# Fitting a nanobody to the helices of ribosomal protein uL29

An arginine on one helix of uL29, an archaeal protein of the large ribosomal subunit, meets four side chains of our starting nanobody: two leucines and two aspartates.

The target sequence: MAALKTADIRNMSVEERNQKLKELRDELMHERGVSAMGGAPSSPGAIRALRLNIARILTVQKEEEEI

The starting nanobody: QVQLVESGGGSVQAGGSLRLSCVASGDLSDYDLVGWFRQAPGKEREGVAALVVSNGATYYADSVKGRFTVSLDNAKNTVYLQMNSLKPEDTALYYCAALDDEFLYDDGLYDEYYWGQGTQVTVSA

Structure prediction before any mutation:
């Protein structure tokens, strides 16, 4: 999974950031569910990459006082 | 933080059914993933069934698909494992688990599984 650029996140609307966050969280939980059952990740480091992108969105949301 | 207490284990003959319960002291709606793991003597702990709290998606080990069902009752703060068509190889100590994935600490690398003490399931041929 490619790293989201902070500039791209800042150019999103409030709703776009919330929707992207939901998508990433859903994907992360899928990877966690698969991993818990002993399954292979969709790509190397998928869980870490998802967690980092979620954190980047949360950081922008906090800067914008949305949360 | 959360305390998990399993119950419902016991001895059954092959083909039988059992329902495990896991009552939590904390609010399970605050966790990301809840589920069941098991460990047989001399083997590594393995995942059995898990449920994503936010959307209800479920995941199962291949060995239990179609036979086991995980569910969550938010009102009772309880996770269930319905086990049907039990086989001797299902014999194990079954643990309830909850995952809290914490992002407030900036590194995104800390997650924490909370475990119960386990309930024994024994399936005789």

That arginine is the target's Arg32, and the site also includes Arg51 and greasy residues such as Leu28, Met29 and Ile54. Numbering runs sequentially along each chain, not by an antibody scheme. Every structure here, and every verdict on binding, is computed rather than measured. Mutations are always in the binder, and each mutant is built from and compared with the incumbent, the best design so far.

## 1. Is binding predicted to be better or worse after Tyr59Glu and Leu109Phe?

Far worse, with no reliable pose. In CDR2, the binder's Tyr59 had hydrogen-bonded to the target's His30 and covered His30, Gly33 and Val34, while Leu109 in CDR3 only grazed the target. Losing the ring is the likelier cause.

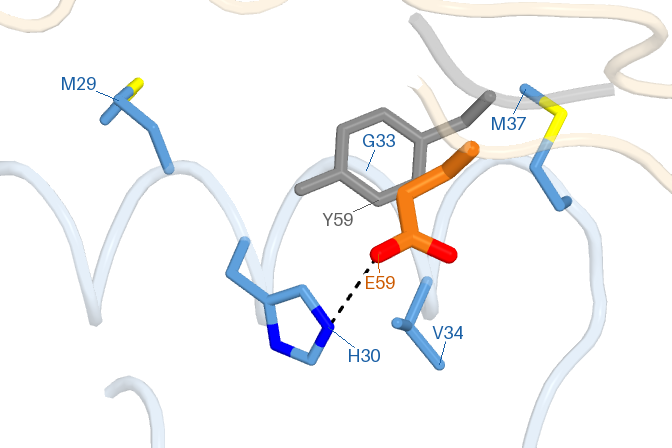
Tyr59Glu near His30, Gly33 and Val34, with the old side chain gray, the new one orange and target residues blue. Only one of the repeated predictions is pictured each time, with dashes for its possible hydrogen bonds; a bond that most other predictions lack is treated as absent in the text.

## 2. Does the model tolerate Asp101Tyr and Phe103Trp without loss of affinity?

No, predicted affinity collapses and no convincing complex forms. In CDR3, Asp101 had salt-bridged both target arginines, and Phe103 lay against the target's Leu28, Arg51, Ile54 and Leu58. A neutral tyrosine cannot replace those bridges, which may explain the loss.

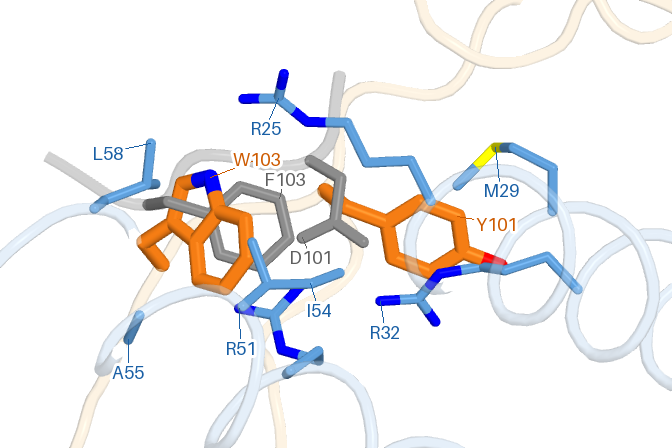
Asp101Tyr and Phe103Trp, overlaid on the earlier pose, near Arg32, Arg51 and Ile54.

## 3. Which way does computed binding move with Asp32Asn and Leu33Phe?

Sharply downward, leaving the pose uncertain. The binder's Asp32 and Leu33, in CDR1, had rested on the target's Met29 and Arg32 respectively. Either the lost charge or the added bulk could be responsible.

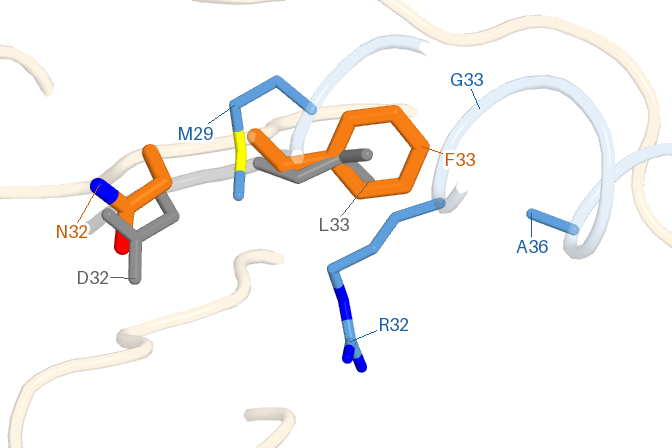
Asp32Asn and Leu33Phe near the target's Met29 and Arg32.

## 4. Should we expect Tyr59Arg and Leu99Phe to strengthen binding?

No, predicted binding is much weaker, without a dependable pose. The tyrosine over the target's His30 is gone again, and a rigid ring replaces the CDR3 leucine that leaned on Arg32.

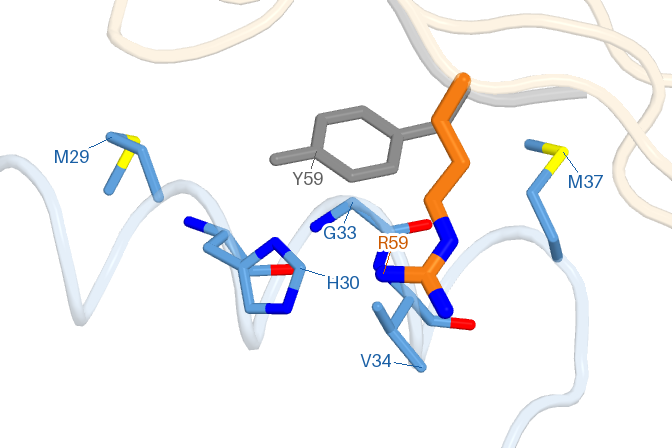
Tyr59Arg, overlaid on the earlier pose, near His30, Gly33 and Val34.

## 5. Good or bad for modelled binding: Asp101Glu and Leu109Gly?

Good, and this mutant becomes the incumbent. Glu101 keeps both salt bridges and, being one carbon longer, also reaches the target's Leu28 and Met29. Gly109 sheds a side chain that made little contact.

Some contacts slip, including binder Tyr110's backbone hydrogen bond to Arg51 and Phe103's packing on Leu58. The extra reach plausibly outweighs them, though glycine may contribute too.

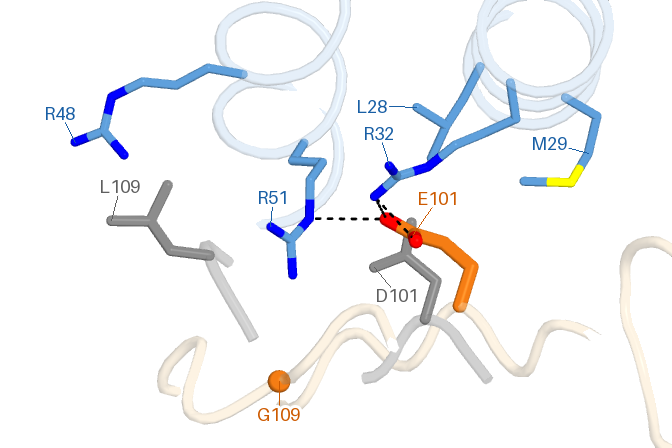
Asp101Glu and Leu109Gly near Leu28, Met29, Arg32 and Arg51.

## 6. Is the Asn55Trp, Tyr59Ile mutant predicted to lose affinity?

Yes, heavily, and it finds no settled pose. The binder's Asn55 only brushed the target's Asp26. Isoleucine is hydrophobic but lacks Tyr59's flat face and hydroxyl, so greasiness alone may not suffice there.

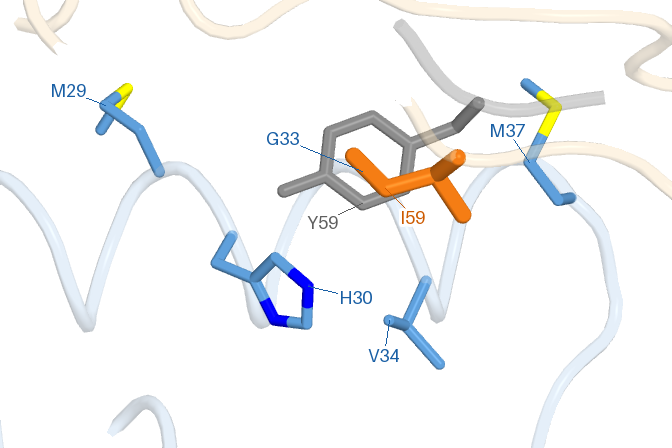
Tyr59Ile near His30, Gly33 and Val34.

## 7. Would the binder fare better or worse in the model after Tyr110Asp and Asp111Glu?

Neither: it should bind similarly, and the incumbent stays. Neither new CDR3 acid holds a steady contact. Tyr110 was already marginal, but Asp111 had a salt bridge to the target's Arg32, which therefore looks dispensable.

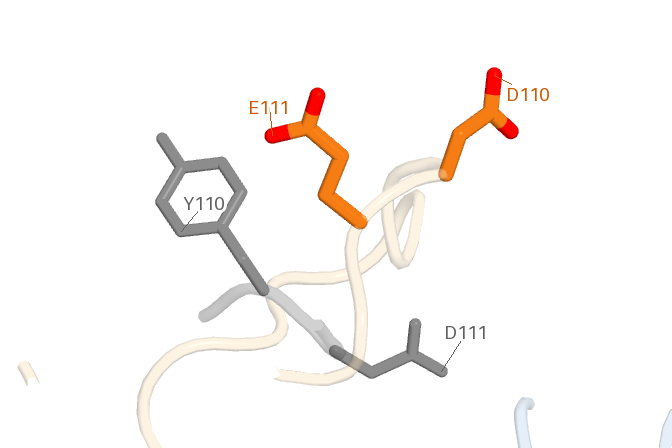
Tyr110Asp and Asp111Glu, with the old binder overlaid on the new pose and no target residue close enough to draw.

## 8. Are Leu33Met, Leu104Ile and Tyr113Arg tolerated without a predicted loss?

No, computed affinity falls. Met33 turns a light touch into packing on the target's Met29, Arg32 and Gly33, while binder positions 104 and 113 remain peripheral. The pose shifts and new salt bridges form, but Leu99 leaves Arg32 and Glu101 leaves Leu28 and Met29. The new contacts seem a poor trade.

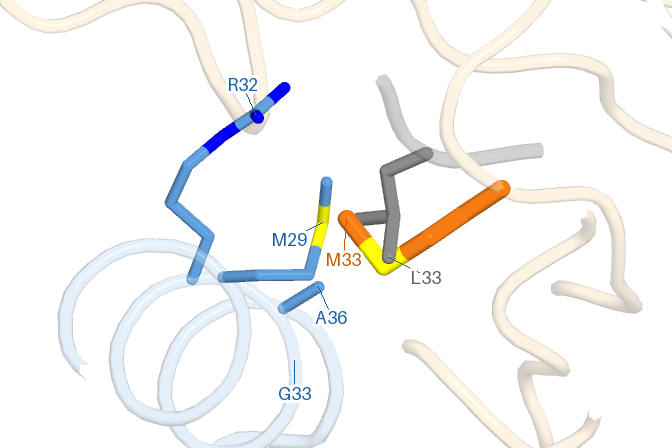
Leu33Met near the target's Met29, Arg32 and Gly33.

## 9. In which direction do Asp32Tyr and Asp111Tyr push predicted binding?

Steeply down, with no trustworthy pose. Two bulky rings replace small acids that touched the target's Met29 and Arg32. Since the bridge from binder position 111 seemed dispensable, crowding or the loss of Asp32 is the better guess.

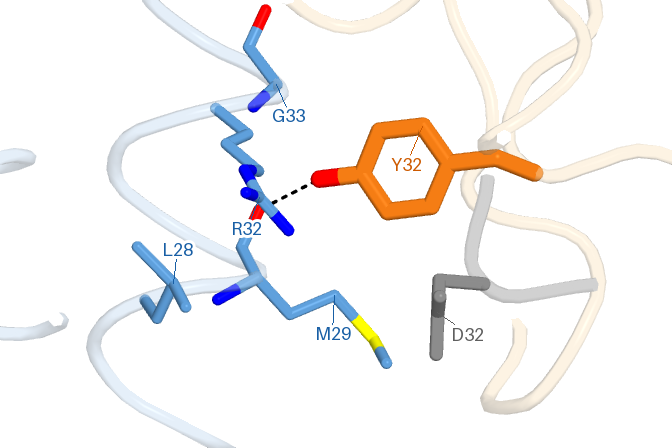
Asp32Tyr near the target's Met29 and Arg32.

## 10. Do Leu33Gly and Tyr105Ile strengthen computed binding?

No, it weakens greatly and the model cannot place the binder reliably. Tyr105 in CDR3 had covered the target's Leu58, Thr59 and Lys62. Leu33 touched the target only lightly, although glycine there might loosen CDR1.

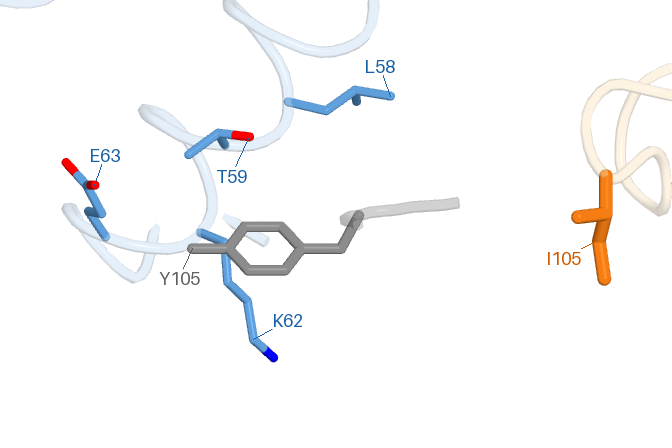
Tyr105Ile, overlaid on the earlier pose, near the target's Leu58, Thr59 and Lys62.

## 11. Are Phe103Leu, Tyr110Gly and Asp111Gly good or bad for predicted binding?

Good, and all three carry forward. Leu103 keeps phenylalanine's contacts with the target's Leu28, Arg51 and Ile54. The glycines only skim the arginines and the Asp111 bridge disappears, but the binder's Leu33 and Glu101 now pack against Arg32. Smaller side chains may let the loop settle closer.

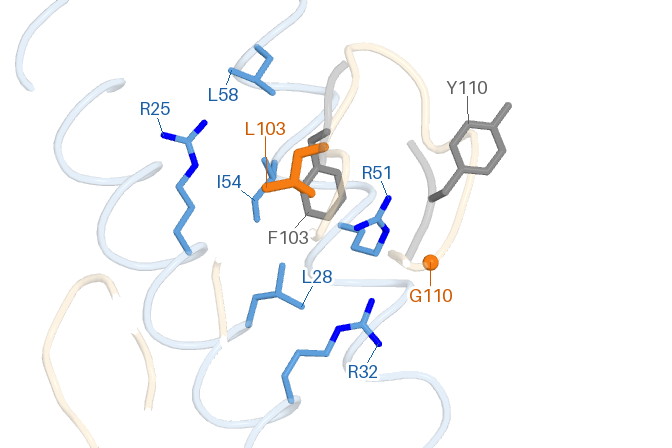
Phe103Leu and Tyr110Gly near Leu28, Arg32, Arg51 and Ile54.

## 12. Does the Ala57Ile, Leu104Asp mutant lose modelled affinity?

No, it gains, and takes over as incumbent. Binder position 57 in CDR2 has no steady contact before or after, and Asp104 just grazes the target's Ala55 and Leu58, as leucine did. The contacts do not explain this gain.

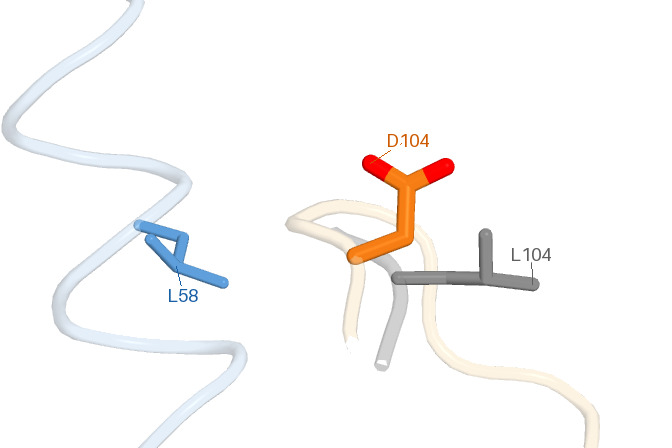
Leu104Asp near Leu58.

## 13. Is binding expected to be better or worse after Tyr105Asp and Asp106Pro?

About the same, so the incumbent remains. Asp105 gives up tyrosine's packing and its backbone hydrogen bond to the target's Thr59, while binder position 106 stays out of contact. Two contacts with Arg32 also vanish. Why this costs so little is unclear.

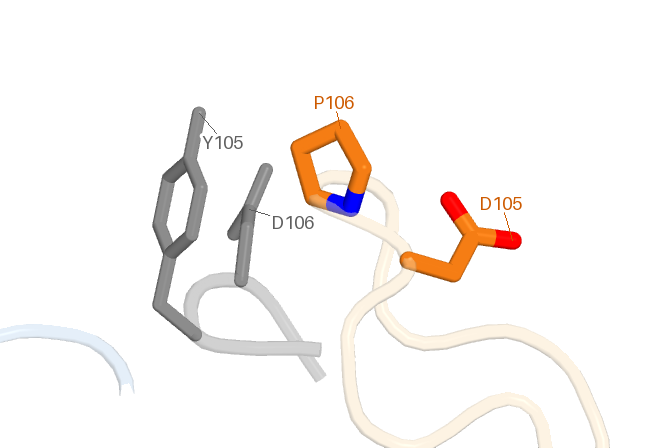
Tyr105Asp and Asp106Pro, with the old binder overlaid on the new pose and no target residue close enough to draw.

## 14. Can the binder take Tyr31Phe and Glu102Leu without losing predicted affinity?

No, it drops. Position 31 in CDR1 makes no steady contact either way, and Leu102 loses glutamate's faint touch on the target's Arg51. Although Tyr105 gains packing on Arg51, Glu101 loses its backbone hydrogen bond there and Leu103 lets go of Leu28 and Arg51. The damage appears indirect.

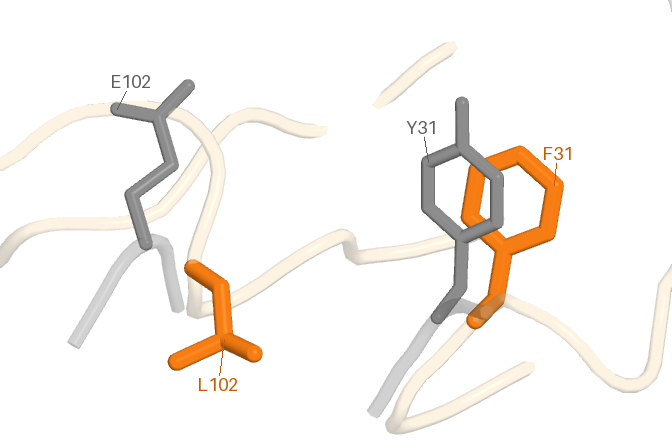
Tyr31Phe and Glu102Leu, with no target residue close enough to draw.

## 15. Which way does modelled binding go with Leu99Ser and Asp107Ala?

Downward. Ser99 hydrogen-bonds to the target's Arg32 where leucine packed, and Ala107 loses aspartate's light contacts around Arg51. The pose shifts: CDR1 gains contacts, but Glu101 comes off Leu28 and Met29, as in mutant 8. A hydrogen bond may be no substitute for this packing.

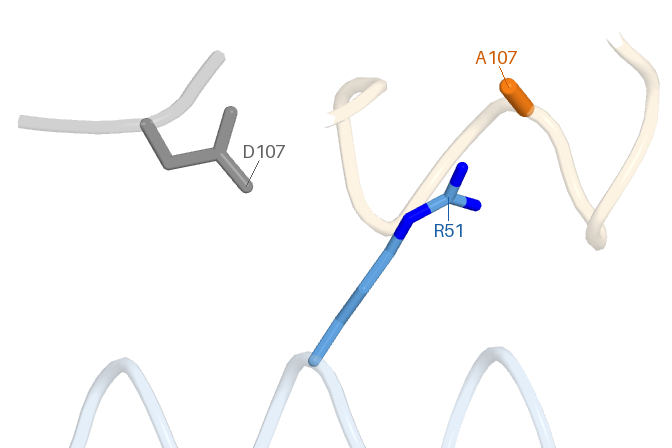
Asp107Ala near Arg51, with the old binder overlaid on the new pose.

## 16. Are Leu33Ile, Leu99Ile and Tyr105Glu predicted to tighten binding?

No, it becomes far weaker, with no credible pose. Both binder leucines sat by the target's Arg32, and isoleucine branches closer to the backbone, perhaps fitting poorly. Tyr105's packing is also at stake, but an acid there passed in mutant 13.

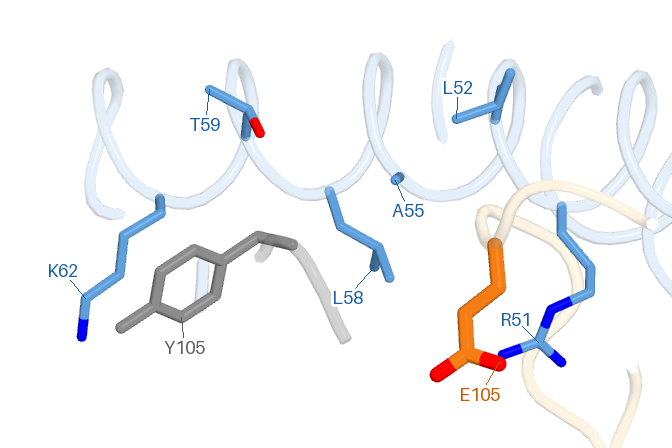
Tyr105Glu, overlaid on the earlier pose, near the target's Leu58, Thr59 and Lys62.

## 17. Good or bad for computed binding: Leu103Trp and Tyr105Ser?

Neither, and the incumbent holds. Trp103 keeps leucine's contacts and adds the target's Leu58, while Ser105 loses touch and two contacts with Arg32 lapse. These effects may cancel. Tryptophan fits here, which points to Asp101Tyr as the likelier problem in mutant 2.

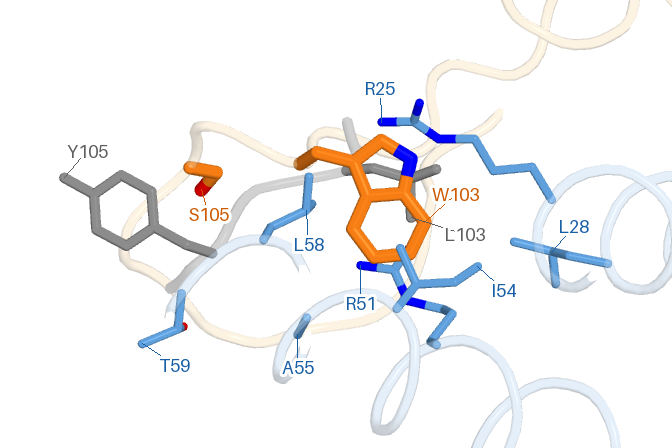
Leu103Trp and Tyr105Ser near Leu28, Arg51, Ile54 and Leu58.

## 18. Should the Leu99Ile, Asp107Gly mutant be expected to lose affinity?

Yes, a great deal in the model. Ile99 still packs on the target's Arg32, but Gly107 no longer brushes Arg51 or Leu52. Glu101's packing on Arg32 and Leu103's on Leu28 disappear, and a backbone hydrogen bond to Arg32 moves from Gly110 to Gly111. Either mutation could be distorting CDR3.

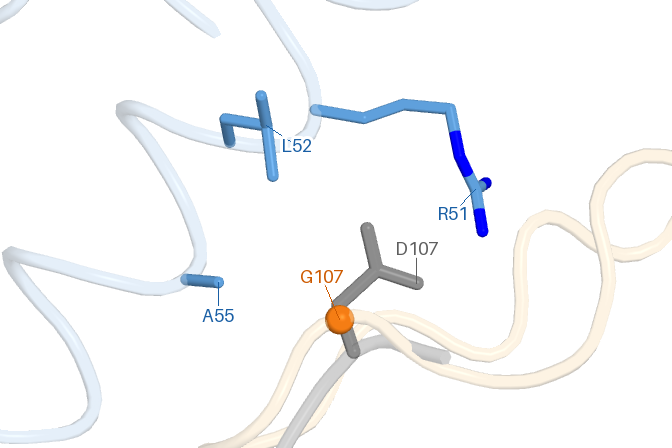
Asp107Gly near the target's Arg51, Leu52 and Ala55.

## What uL29 wants from a binder

The best design is mutant 12: QVQLVESGGGSVQAGGSLRLSCVASGDLSDYDLVGWFRQAPGKEREGVAALVVSNGITYYADSVKGRFTVSLDNAKNTVYLQMNSLKPEDTALYYCAALDEELDYDDGGGGEYYWGQGTQVTVSA

It carries Ala57Ile, Asp101Glu, Phe103Leu, Leu104Asp, Leu109Gly, Tyr110Gly and Asp111Gly. Its predicted binding is far better than the start's, though confidence in the interface is only moderate.

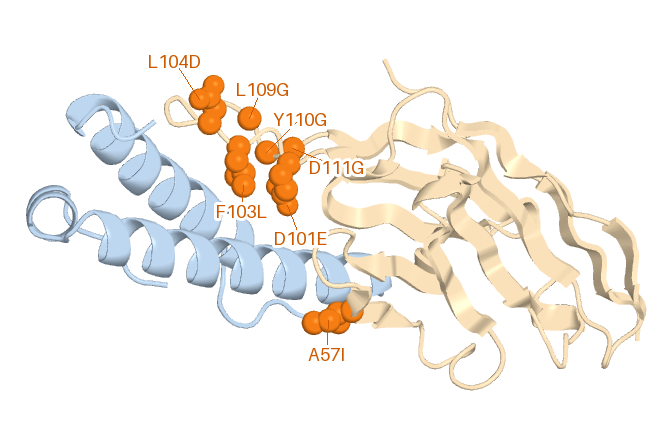
The final complex, with the target pale blue, the binder pale orange and side chains changed from the start as orange spheres.

No mutation was tested alone, so these preferences are inferences. The predictions favor a glutamate at binder position 101, bridging the target's Arg32 and Arg51 while lying across Leu28 and Met29. They favor a hydrophobic residue at 103, against Leu28 and Ile54, and glycines at 109 to 111, the first two of which hydrogen-bond through their backbone to Arg51 and Arg32 respectively.

They also favor keeping the binder's Tyr59 over His30, Leu99 on Arg32, Asp32 on Met29, and Leu33 and Asp107 at the edges, since every mutant that replaced one did worse. Tyr105 is more negotiable than its contacts suggest. Avoid removing the charge at 101, adding bulky rings at binder positions 32 and 33, or gaining new contacts at the expense of the packing around Glu101 and Leu103.